The target was an Enterococcus fluoroacetyl-CoA-specific thioesterase-like domain-containing protein, or possibly one domain of it: MDKQILSYDVAENTTAKNVGSGDLSVLSTPALLAMMENCAKELLSQQLSEQETSVGFAVELKHLAPSPVGAVIEVQAVITEQNGKKATFEIEAYDNQRMIGQAHHTRVIVDNEQFMRKMKENHNM

The starting design was a 65-residue minibinder: SDEYEELAEILEEAIESYRKNKKMFKENPELKETGRAYLALMRLIQEKLGEEYEEVEEFIKEEEQ

Folding the sequences together gives this model.
Amino acid sequence: MDKQILSYDVAENTTAKNVGSGDLSVLSTPALLAMMENCAKELLSQQLSEQETSVGFAVELKHLAPSPVGAVIEVQAVITEQNGKKATFEIEAYDNQRMIGQAHHTRVIVDNEQFMRKMKENHNM
Amino acid sequence: SDEYEELAEILEEAIESYRKNKKMFKENPELKETGRAYLALMRLIQEKLGEEYEEVEEFIKEEEQ
Repeated sequence: MDKQILSYDVAENTTAKNVGSGDLSVLSTPALLAMMENCAKELLSQQLSEQETSVGFAVELKHLAPSPVGAVIEVQAVITEQNGKKATFEIEAYDNQRMIGQAHHTRVIVDNEQFMRKMKENHNM
Repeated sequence: SDEYEELAEILEEAIESYRKNKKMFKENPELKETGRAYLALMRLIQEKLGEEYEEVEEFIKEEEQ
């Protein structure tokens, strides 16, 4: 499956006011990015084994419109290209039927144990 | 050789994207671990590519601080 749709609530702790990115009680850009990345991760996970995960390494986000506390954000992620371990996504976010965000995002599939072991070895040096 | 070229492209794209987004990653608690994961991946790839990308190690170290 090359498409995932998930819904996310805009809560007070994710507003621009509460995270310090703005003065308004609306969905912050950082929280929107987190929703979009989560949707892409979940989509790619459908083809991964238990020993694999994906790690994001590139993103370009446009936050197009505000959404108030209480809104439900629908995020749609589509895999547009997959070459080897690299997957590229186009991601859209909607408040009702109004597009509030677009992202181009790229993730790489990694082995969980290998990735964590390599990070541990580097830390102990 | 195809794997080397693929990893090099990933690393270069990751560096460019991180530079564009680093303020957002560092200044927002929700994205702090996302930014750290981006840097960790760059380090893993740089180590696989070896000497041609050794200068990237200093960039990664500076951004991890």

The site comprised a target strand running from V55 to E60, a helical patch around P30 and L33, and a C-terminal helix bearing F115, K118, M119 and N122. The binder's first helix lay against the strand, the following loop covered the patch, and its second helix reached both the strand and the C-terminal helix. All structures and outcomes here were computed, not measured in an assay. Each candidate was compared with the best design so far, its parent sequence.

## Candidate 1: E6S/I10L

In this candidate, E6S/I10L rendered the binder far less sticky toward the target in the prediction. In the first helix, I10 had rested against target F57 and K86, while E6 only grazed target residues N83 to K86. The variant could not be placed reliably, and neither change could be blamed alone.

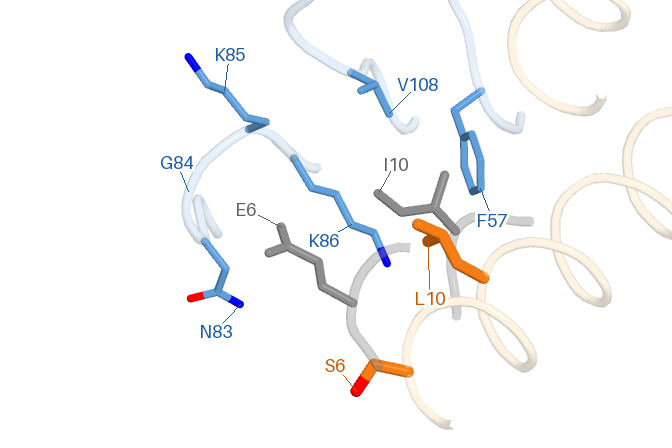
E6S/I10L near target F57, K86 and V108, with old side chains gray, new ones orange and target residues blue. These views use one predicted model apiece and draw its polar contacts as dashes; a bond that most other predictions lack is treated as absent in the text.

## Candidate 2: E30R

As for E30R, the binder ended up with far worse predicted binding. The loop glutamate had hydrogen-bonded to the backbone of target A31, and with arginine no dependable binding mode emerged. A carboxylate can accept a bond from a backbone amide, a role arginine presumably could not fill.

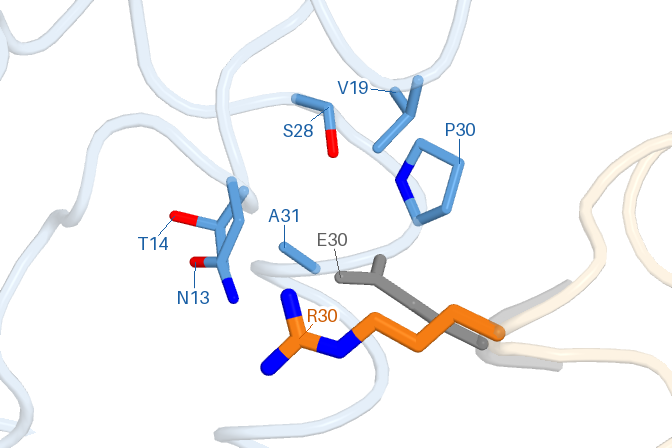
E30R, laid onto the parent's pose, near target S28, P30 and A31.

## Candidate 3: A37N

Next came A37N, which improved modelled binding. In the second helix, alanine had scarcely reached target V55, whereas asparagine lay against target F115. Binder Y38 also gained a hydrogen bond to the backbone of target A58. The larger side chain probably filled spare room at the interface, and the change was kept.

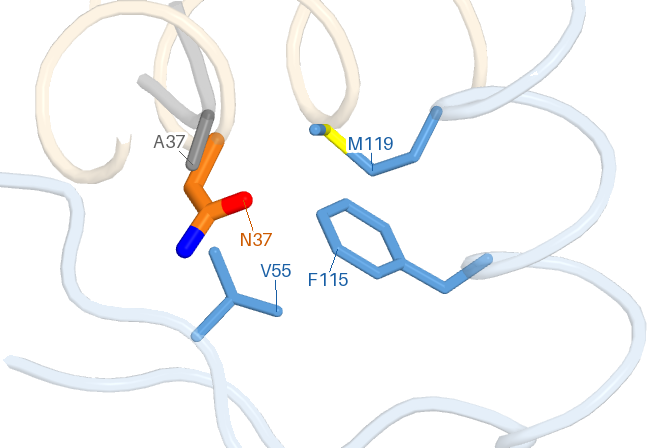
A37N beside target V55, F115 and M119.

## Candidate 4: A14M/P29Y

With A14M/P29Y, the binder was expected to bind far less avidly. A14 in the first helix had sat against target F57, while loop residue P29 had no lasting target contact. No convincing complex was obtained. Methionine may have crowded F57, or losing proline may have altered the loop; the pairing left this open.

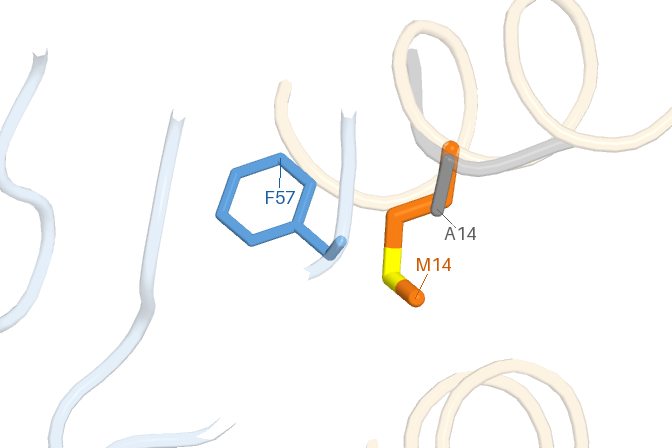
A14M beside target F57.

## Candidate 5: R43L/L49I

Here R43L/L49I made the binder stickier in the model. In the second helix, R43 had contacted target K118 and hydrogen-bonded to N122; leucine simply leaned on N122. Position 49 stayed off the interface. Nearby, binder A40 and E47 gained contact with target K118, and binder L44 with target V110, suggesting a better-seated helix. Both changes were carried forward, their separate contributions unknown.

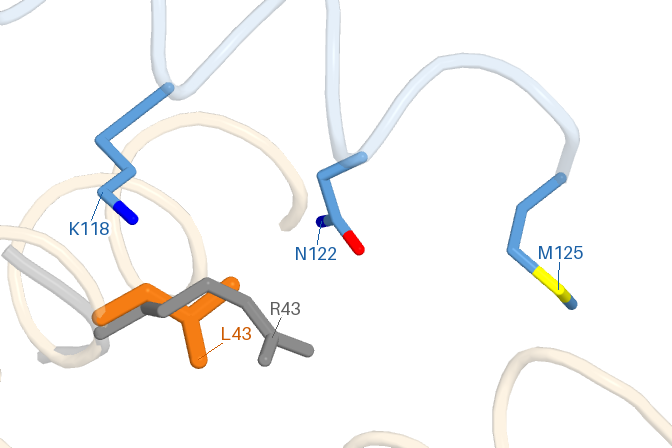
R43L beside target K118, N122 and M125.

## Candidate 6: D2E

As for D2E, the binder came out with better computed binding. Neither aspartate nor glutamate at this position, at the start of the first helix, touched the target consistently, so contacts did not explain the gain. Glutamate's greater helix propensity may have helped. The change joined the parent sequence.

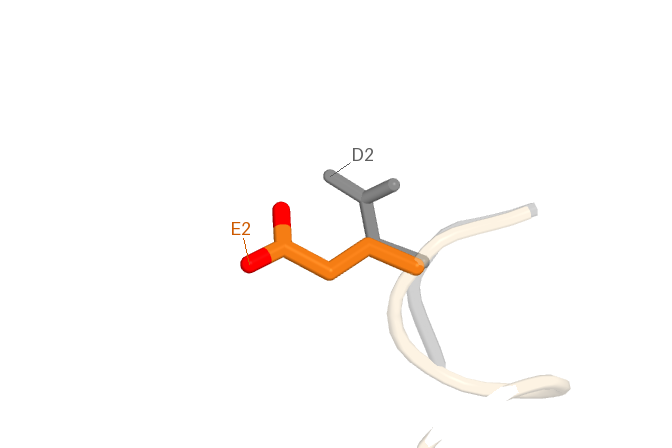
D2E, with no target residue close enough to be drawn.

## Candidate 7: E52P

The next change was E52P, which greatly worsened predicted binding. This loop position made no stable target contact in either form, yet binder L44 lost its contact with target Q114. Proline restricts the backbone and may have displaced the preceding helix.

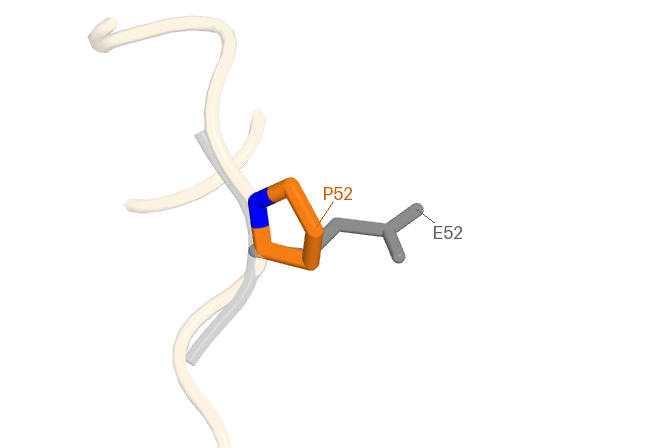
E52P, with no target residue within drawing range.

## Candidate 8: Y53D

With Y53D, the binder was predicted to hold the target much less avidly. Neither residue at this loop position engaged the target, and binder Y38 even gained packing against target A58, so the contacts left the decline unexplained. The tyrosine may have supported the binder's own fold.

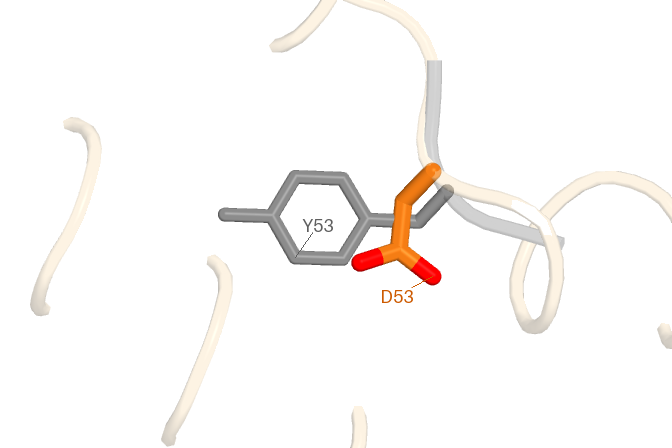
Y53D, with no target residue near enough to show.

## Candidate 9: S17I

In the model, S17I left the binder far less sticky toward the target. This first-helix serine had nestled against target A58 and hydrogen-bonded to the backbone of V59. The variant found no reliable placement, plausibly because isoleucine lacks the hydroxyl and brings branched bulk close to the strand.

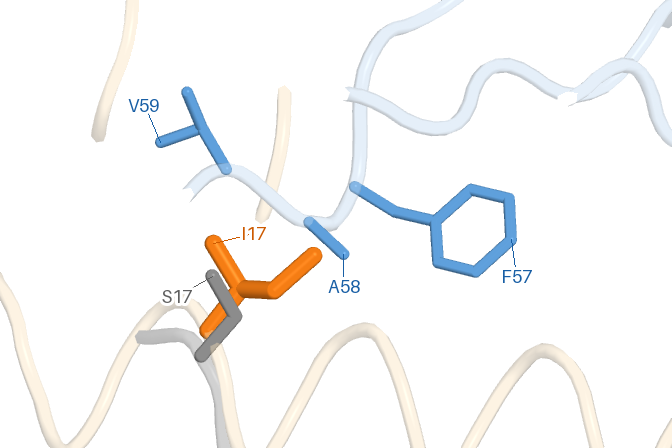
S17I, laid onto the parent's pose, beside target F57, A58 and V59.

## Candidate 10: L41A

As for L41A, predicted binding ended up much worse. From the second helix, leucine had spanned target V55, F57 and V108, while alanine reached only V55. Binder L31 also lost target A34, and binder Y38 its hydrogen bond to target A58. Shortening the side chain likely left a hydrophobic hollow and loosened the surrounding fit.

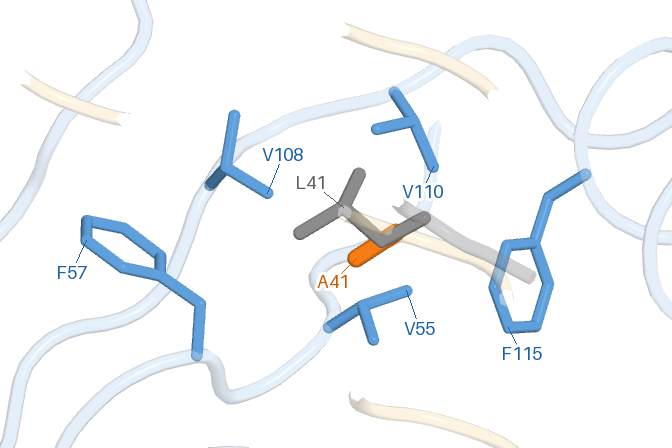
L41A among target V55, F57, V108, V110 and F115.

## Candidate 11: R36M

Then came R36M, which sharply worsened computed binding. In the second helix, arginine had only brushed target M119, N122 and H123. Methionine still skimmed M119 and N122, and binder M24 gained contact with target P30. These small shifts hardly explained the loss, although arginine's charge or its reach toward H123 may have mattered.

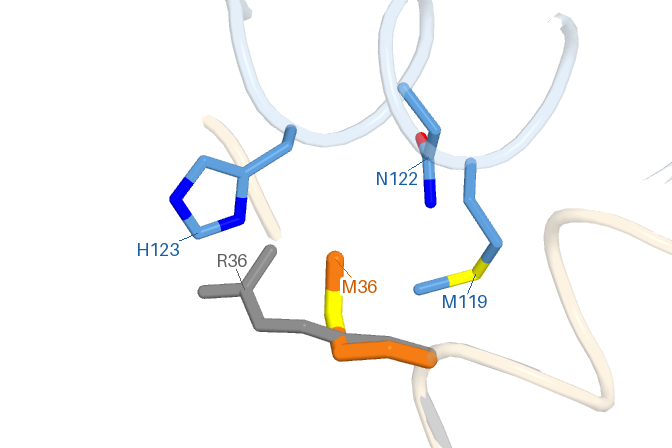
R36M near target M119, N122 and H123.

## Candidate 12: L31V

With L31V, the binder was expected to bind about as well as before. The loop leucine had covered target P30, L33 and A34; valine retained only P30, which binder M24 now touched too. A smaller hydrophobic residue thus seemed tolerable, perhaps with M24 compensating. The parent sequence kept its leucine.

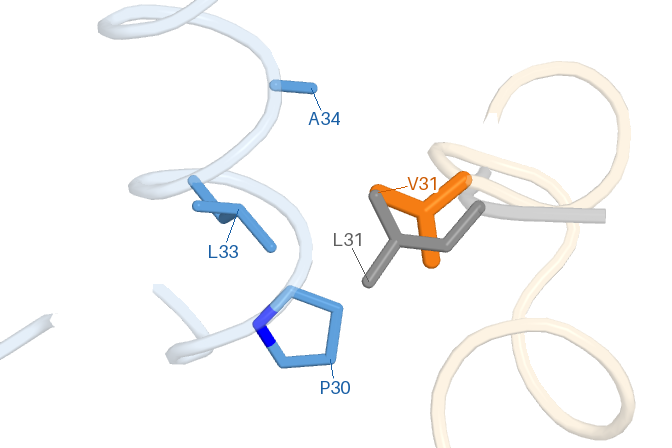
L31V beside target P30, L33 and A34.

## Candidate 13: E13I/N28S

In this candidate, E13I/N28S rendered the modelled binder stickier. In the first helix, isoleucine preserved the contact with target F57 but gave up glutamate's salt bridge to K86. In the loop, serine met target P30 as asparagine had. Binder M24 shifted from target L33 to P30, and binder A14 lost F57. A nonpolar neighbour may have suited that aromatic ring better, but neither change was tested alone. Both were retained.

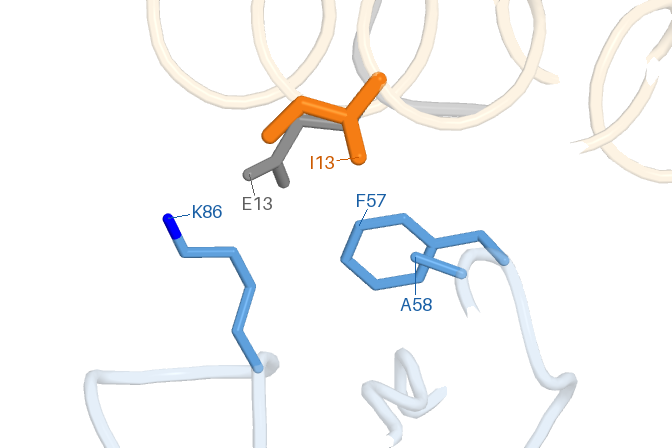
E13I beside target F57, A58 and K86.

## Candidate 14: R36E/L44R

As for R36E/L44R, the binder finished with far weaker predicted binding. In the parent's second helix, R36 now hydrogen-bonded to target H123, and L44 lay against target V110, F115 and K118. Neither replacement kept a steady hold on the target. Binder A40 also lost target K118 and M119, and binder Y38 its bond to target A58, although binder A14 regained target F57. The charge reversal, the new charge at a largely hydrophobic patch, or both could have been responsible.

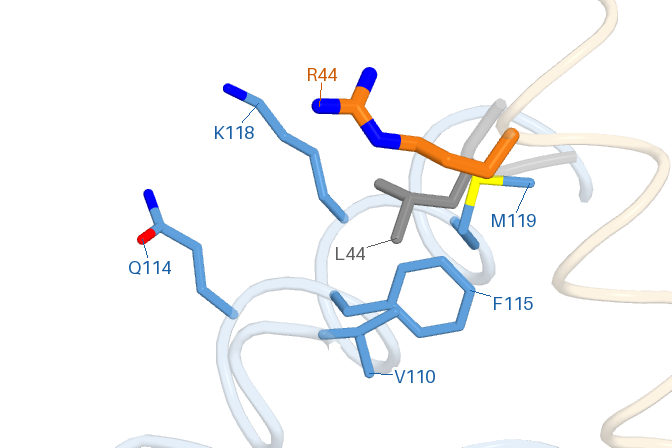
L44R near target V110, F115, K118 and M119.

## Candidate 15: L31N

There followed L31N, which severely worsened modelled binding. Leucine had joined the binder's loop to target P30, L33 and A34, and with asparagine no trustworthy arrangement appeared. Since the smaller valine had been tolerated, polarity against this nonpolar patch seemed a likelier cause than size.

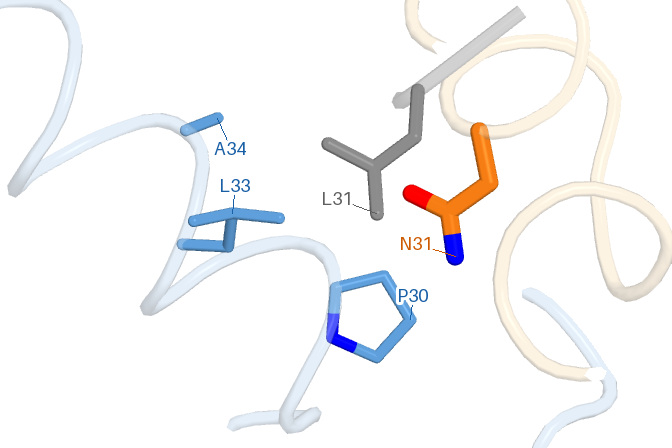
L31N beside target P30, L33 and A34.

## Candidate 16: L31M/R36K

With L31M/R36K, the binder was predicted to bind less avidly. Methionine maintained the loop's contacts with target P30, L33 and A34, but lysine lost arginine's hydrogen bond to target H123 and only grazed it and M119. Binder M24 regained target L33, and binder E30 formed a hydrogen bond to target S28. The lost bond and the earlier R36M result pointed toward position 36, though a cost from L31M could not be excluded.

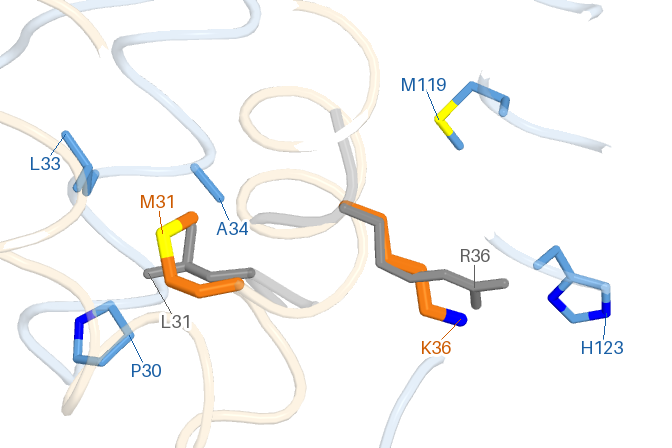
L31M/R36K with target P30, L33, A34, M119 and H123.

## The resulting design

Candidate 13 was the best overall. It carried D2E/E13I/N28S/A37N/R43L/L49I, had a confidently modelled interface, and was predicted to bind far better than the starting design.

Its sequence was: SEEYEELAEILEIAIESYRKNKKMFKESPELKETGRNYLALMLLIQEKIGEEYEEVEEFIKEEEQ

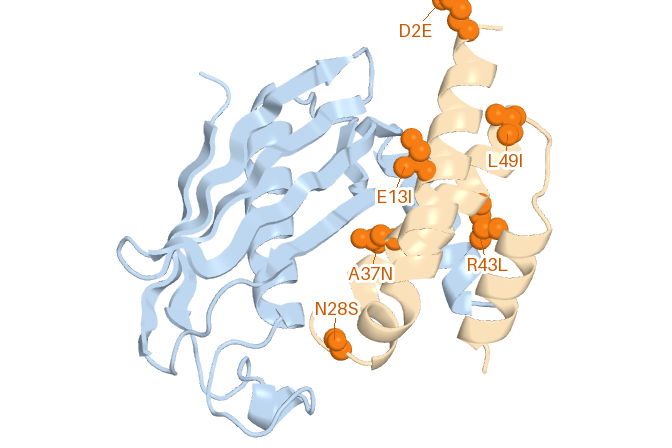
The final complex, with the target pale blue, the binder pale orange and side chains differing from the start as orange spheres.

The predictions favored hydrophobic cover for target F57 and its neighbours, supplied by binder I10, I13, Y38 and L41, with position 41 needing more bulk than alanine. Alongside it they favored side chains able to hydrogen-bond to the strand's backbone, as binder S17 and Y38 did. At the target's P30 patch, they preferred glutamate to arginine at binder position 30, and a nonpolar leucine or valine at 31. Against the target's C-terminal helix, they favored binder R36 and N37, with leucines at 43 and 44 supported only by paired changes.

The predictions disfavored isoleucine at binder position 17, asparagine at 31 and each replacement tried at 36. Less certainly, they argued against bulk at 14 and charge at 44. Positions off the interface also counted: glutamate was preferred at 2, while proline at 52 and aspartate at 53 were costly despite making no steady contact with the target.